# Nanobody design against a DUF374 domain-containing protein

The target is a DUF374 domain-containing protein from Candidatus Tectomicrobia.

Target sequence: MKRLSVRVAIRLAAWLLQVLFWTLRPVYIQEPVLRHLLDRQLPFIAAFWHGRLLYPLRLMQIYRQSRVTVLVSRSRDGEWISRIAQRFGVLPTRGSSHRGGGQGLLEMVRRVQEGYIACVTPDGPRGPRYQVQPGVVTLAQKTGAAIVPITYNAKWRKVMRSWDGFVLPLPFSRVVVIYGEPVCVPAQVTADRFRAAQQELEQRLQHMTDLADRFF

Starting nanobody, numbered sequentially along the chain: QVQLQESGGGLVQAGGSLRLSCAASGNISSFNIIGWYRQAPGKERELVASIYGGGGTNYADSVKGRFTISRDNAKNTVYLQMNSLKPEDTAVYYCAALRVSGGTVVVTLAGYYEYWGQGTQVTVSS

Predicted starting complex, target first:
């Protein structure tokens, strides 16, 4: 039996996040190609650092309402995240809590083929911070969907001392959201070309994050 | 109403240098983004370089390593130092600025800025 206090806590957390998002004042730096994807409602892979995930998840809610998915572990923490994500209209895709990746990645491929935007944190769940792991490149290769790098920062923020340097915007802050040039991965690719795409995404996200950190 | 005025254009030999200036009638430190764009005959306007209020800079791949954007808040001016100029750098260069205030603003790198200068011609001969 689930305790009533847990349900109340999840609802309160989701409500506080909605209030926070309402108070934030975004400015968007976009590439024209991204506008094309959004206008046509084409599926893509939204990639953002684990520590920069908060505002991009709101954006996915705004743009696609009910056609966004994110990979979440089957752990207790993953259950909390799953419930919060659902209140923002994001469909959680559940992976194994132990070795996580294979079943979750396969289900993400299926979701993208069904027309979902997949949200991926390429440096998570364990880091290192700001290093792209191969799973996102594999997802792009298997689906043909472009990887759209996204990052953000806030003028007023708290930066957590966690491995990911999680950025929490303070209420009423201005935020900058940067969309980068999409990265495409061919279905047939050599190991060297796979690695080059991984490095390109990493360098692009690192540069964009430096720009976001020096916007205000 | 803010006015932007470019200067420093002209004719230069390939391999040469020019420094463009963009003087603003308003307080330049209030702009969150200031950028240089260029438009060659028969081509679309393209981003050359931009500078953010916090000092972040961004450059087009075609000019990276050759051009440097900077700002001088005391002189209310933004500069574009152009080195190792090539004939394909020939274009009209425009200064553009955006002030972010209240609410949601959508800015694209394709030049949806609020304020634009009238442009200055740069011609690079062989």

All structures and outcomes here are model predictions, untested by experiment.

## CDR2 and CDR1 at the target's C-terminal end

Round 1: should G55W be adopted, the target is predicted to be held far more weakly. In the parent, CDR2 residue G55 forms a backbone hydrogen bond with the backbone of target R214, while the variant finds no reliable binding position. Glycine lets backbones approach closely, and tryptophan probably crowds that approach.

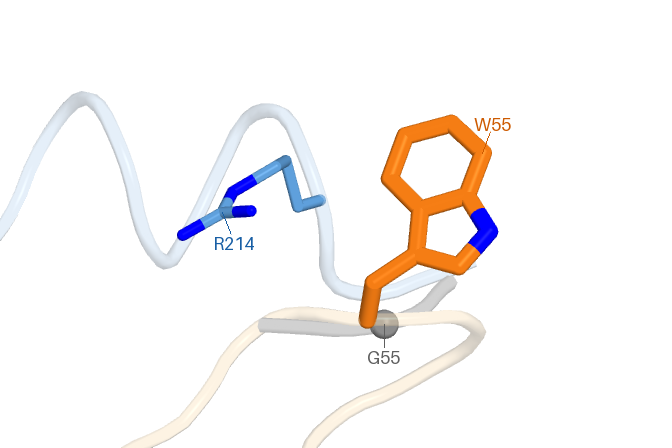
G55W, laid onto the parent's pose, by target R214, with the old residue in gray, the new side chain in orange and target residues in blue. Here and below, any dashes link polar atoms that lie close in one sampled model; the text counts only contacts that most of the models share.

Round 2: checked in silico, Y52R looks like a major downgrade. The parent's Y52 rests against target L211 and F215, but with arginine the complex becomes uncertain. Trading a ring for a positive charge likely suits this hydrophobic patch poorly.

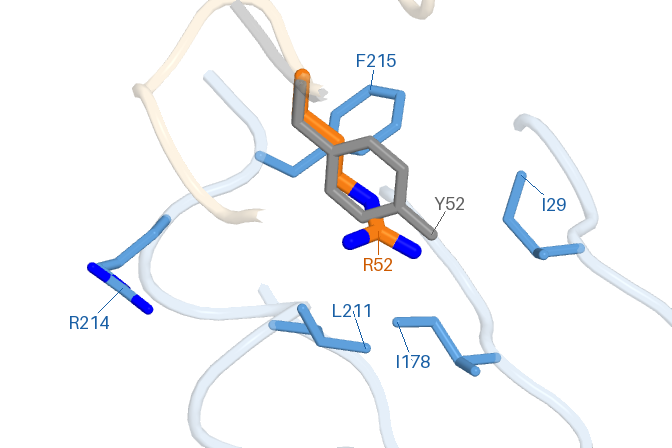
Y52R, laid onto the parent's pose, near target L211, R214 and F215.

Round 3: the I33M variant is predicted to bind much less tightly than the parent. CDR1 residue I33 leans on target F215, and no dependable arrangement emerges with methionine. Both are hydrophobic, so the compact, branched shape of isoleucine may matter.

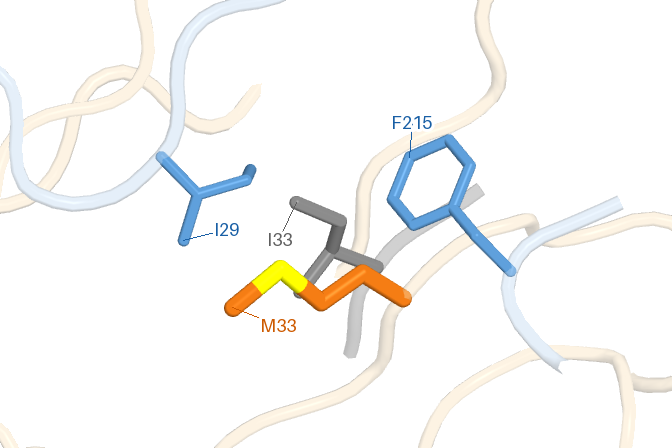
I33M near target I29 and F215.

Round 4: if I33V, Y52H and G53A are made together, the binder is expected to bind far worse. In the parent, I33 touches target F215, Y52 covers L211 and F215, and G53 hydrogen-bonds to the F215 backbone. The variant has no settled placement. A shorter side chain at 33 or a more polar ring at 52 could weaken the packing, but the edits cannot be separated.

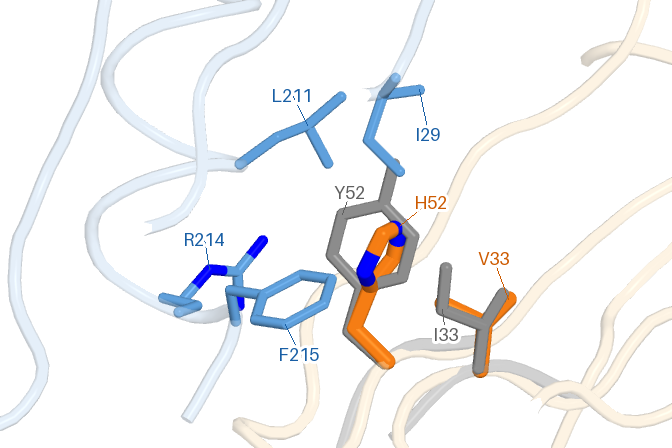
Y52H and I33V, laid onto the parent's pose, near target L211, R214 and F215.

Round 5: consider I33F, which worsens predicted binding sharply. Isoleucine's contact with target F215 gives way to a complex that cannot be modelled with confidence. Alongside the methionine result, this suggests a space that needs a particular shape more than added hydrophobic bulk.

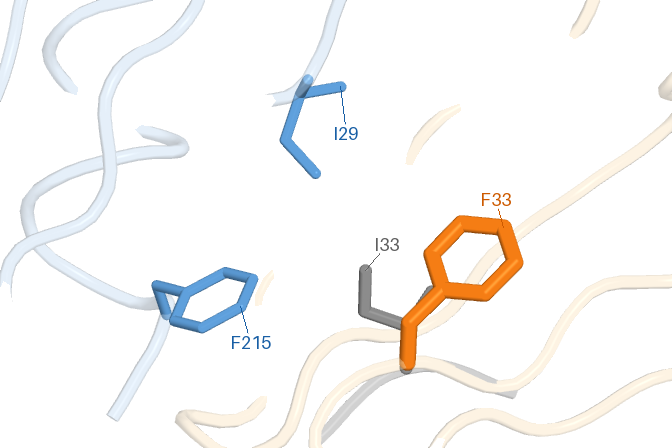
I33F, laid onto the parent's pose, near target I29 and F215.

## CDR3 along target Y28 to P32, and the CDR2 loop

Round 6: versus the parent, the V107L variant is predicted to be the stronger binder. CDR3 residue V107 packs against target I29 and pairs with the backbone of Y28 and Q30. L107 keeps only the I29 contact, but binder G103 now pairs with target Y28, binder V105 pairs with Q30, and binder T104 also rests on Q30. The longer leucine seems to let the loop settle differently along the target's strand. V107L is carried forward.

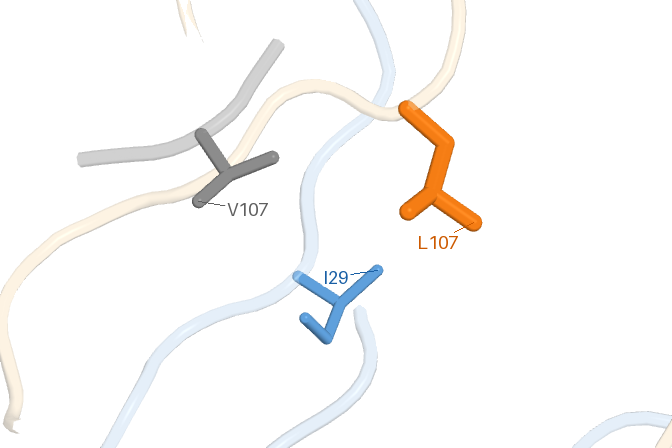
V107L beside target I29, with the old binder laid onto the new pose.

Round 7: should T108S be adopted, the modelled hold on the target becomes far weaker. The parent's T108 only grazes target P32, yet the serine variant has no trustworthy placement. So faint a contact does not explain the loss; threonine's branching may help shape CDR3.

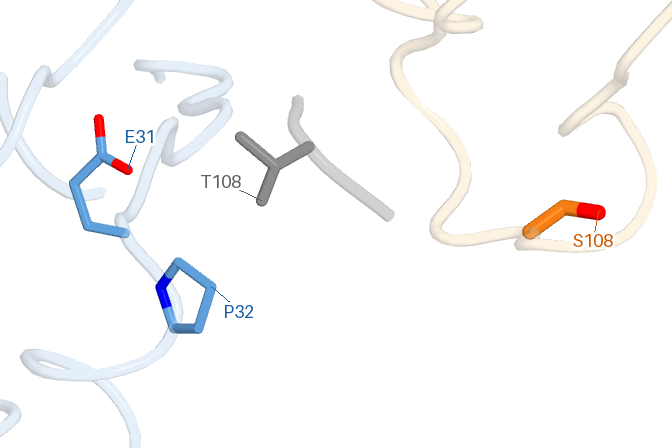
T108S, laid onto the parent's pose, near target E31 and P32.

Round 8: the combination of G56D, T104E and V105H looks, in silico, like a steep downgrade. In the parent, G56 bonds to the backbone of target R214, T104 lies against Y28 and Q30, and V105 pairs with their backbone while touching I29. The variant's position is unresolved. Charged or polar side chains might disturb either backbone pairing, though no single edit can be blamed.

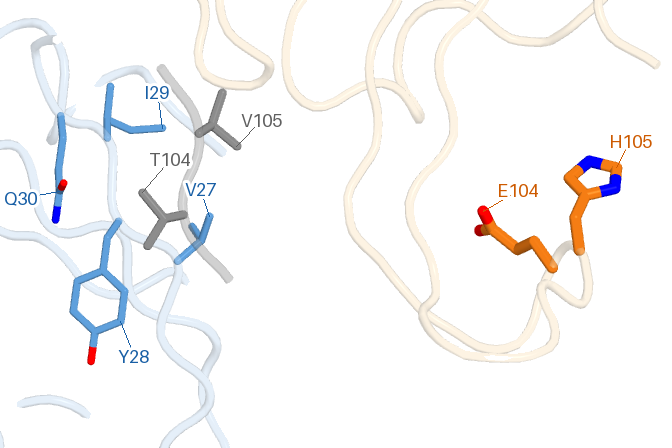
V105H and T104E, laid onto the parent's pose, along target V27, Y28, I29 and Q30.

Round 9: the variant carrying Y52D, G55L and V106W is computed to bind much less tightly than the parent. The original residues meet target L211 and F215 (Y52), the R214 backbone (G55), and Q30 and P32 (V106). No convincing complex forms after the edits. Charge at 52 and bulk at 55 echo earlier losses, so V106W cannot be judged by itself.

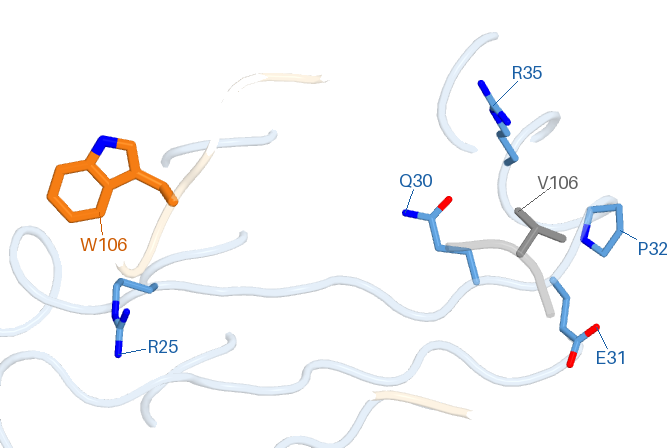
V106W, laid onto the parent's pose, near target Q30, E31 and P32.

## CDR2 against the target's helix

Round 10: if Y52F is made, the binder is predicted to bind better. F52 covers target L211 and F215 just as tyrosine does, although binder T104 loses its contact with target Y28. The ring is retained without its hydroxyl, which plausibly suits a hydrophobic surface and fits the losses seen with more polar residues here. Y52F joins the parent.

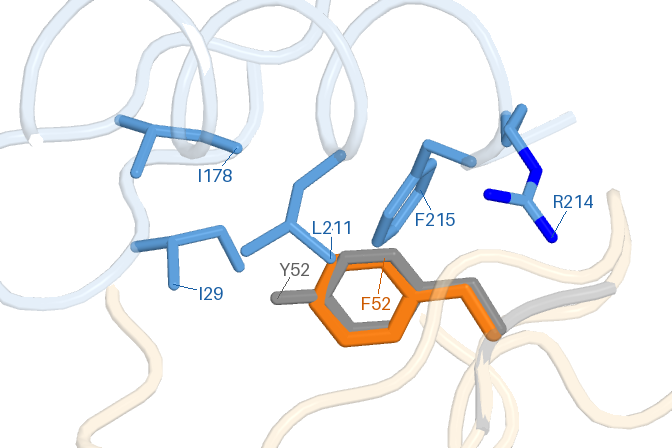
Y52F near target I178, L211, R214 and F215.

Round 11: consider G53R, N58D and Y112T, which together improve predicted binding. The parent's N58 only brushes target H207, whereas D58 hydrogen-bonds to it and packs against L211. R53 gives up glycine's backbone bond to target F215 and sits near the like charge of R174, and binder N32 loses its hydrogen bond to R174. Position 112 makes no lasting contact before or after. Aspartate is a good hydrogen-bond acceptor for histidine and a plausible source of the gain, but it is not tested alone. All three edits are kept.

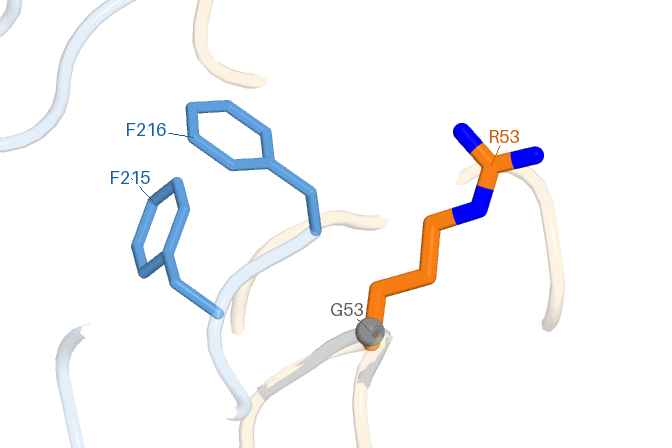
G53R near target F215 and F216.

## CDR3 and CDR1 side chains

Round 12: versus the parent, the V105Y variant is predicted to be about an equally good binder. Y105 keeps the backbone bonds with target Y28 and Q30, its side chain moves from I29 to V27, and binder T104 regains contact with Y28. With the pairing intact, one hydrophobic contact apparently substitutes for another. The parent keeps V105.

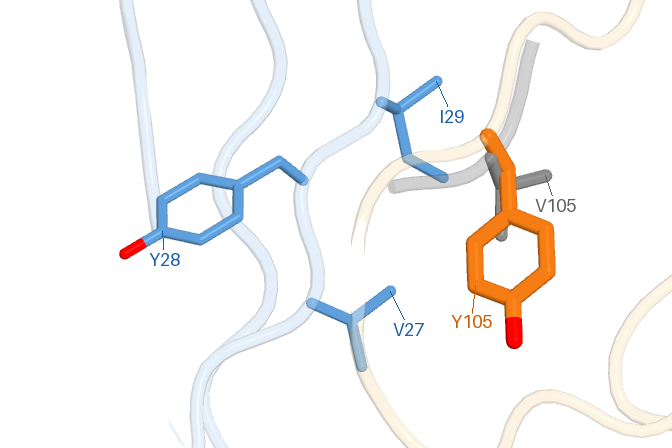
V105Y along target V27, Y28 and I29.

Round 13: should S29F be adopted, the target is expected to be held about equally tightly. Neither serine nor phenylalanine at this CDR1 position touches the target consistently, so the ring probably has nothing to grip. The edit is not kept.

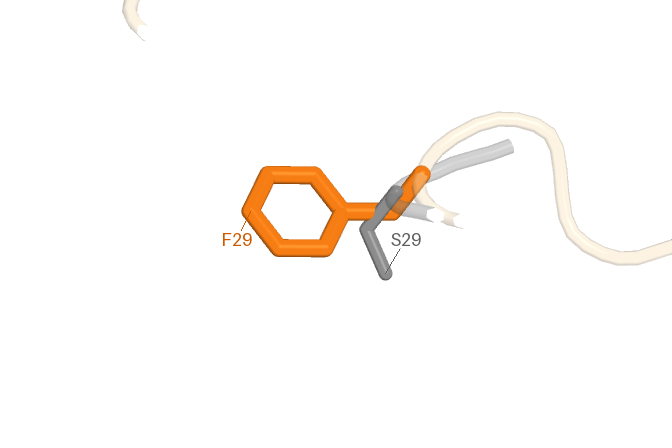
S29F, with no target residue close enough to be drawn.

Round 14: checked computationally, S101T, T108S and E114Q together look like a large downgrade. None of the original residues contacts the target steadily. Afterwards T101 skims target R174, S108 skims P32 and Q114 stays clear, while binder G56 loses its backbone bond to target R214. T108S is a suspect because it is harmful alone in round 7, but the other edits may contribute. The parent stands.

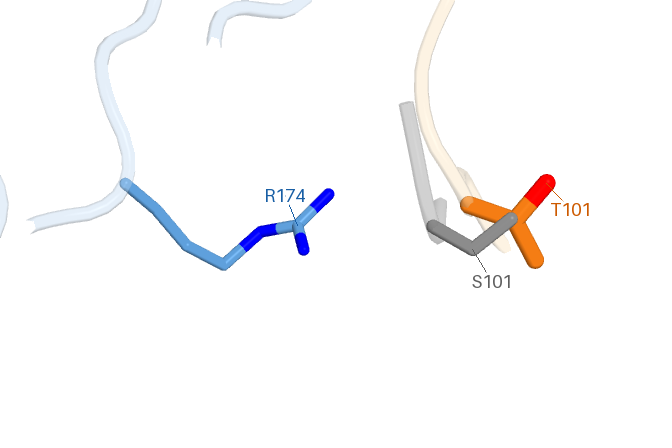
S101T beside target R174.

## The complete interface

The best design is the round 11 variant, carrying Y52F, G53R, N58D, V107L and Y112T. It is predicted to bind far better than the starting nanobody, with a confidently modelled interface.

Final sequence: QVQLQESGGGLVQAGGSLRLSCAASGNISSFNIIGWYRQAPGKERELVASIFRGGGTDYADSVKGRFTISRDNAKNTVYLQMNSLKPEDTAVYYCAALRVSGGTVVLTLAGTYEYWGQGTQVTVSS

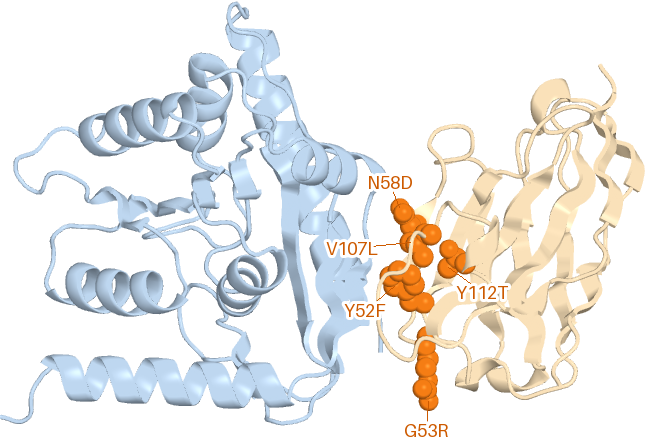
The whole final complex, with the target in pale blue, the binder in pale orange and side chains that differ from the start as orange spheres.

The predictions favor a binder that combines backbone pairing with fitted hydrophobic packing at two sites.

At the target's C-terminal end, they favor isoleucine at binder position 33 against F215, and phenylalanine at 52 against L211, R214 and F215. Binder glycines 54 to 56 bond to the R214 and F215 backbone and appear best left small. Aspartate at 58 suits target H207, although its support, like that of R53 and T112, comes only from a combined edit.

Along target V27 to P32, they favor backbone pairing through binder G103 and V105, leucine at 107 against I29, and the retained packing of V100, T104 and V106. Position 105 accepts valine or tyrosine.

The predictions argue against charge at binder position 52, bulk at 55, reshaping I33, and serine in place of T108, even though that threonine hardly meets the target.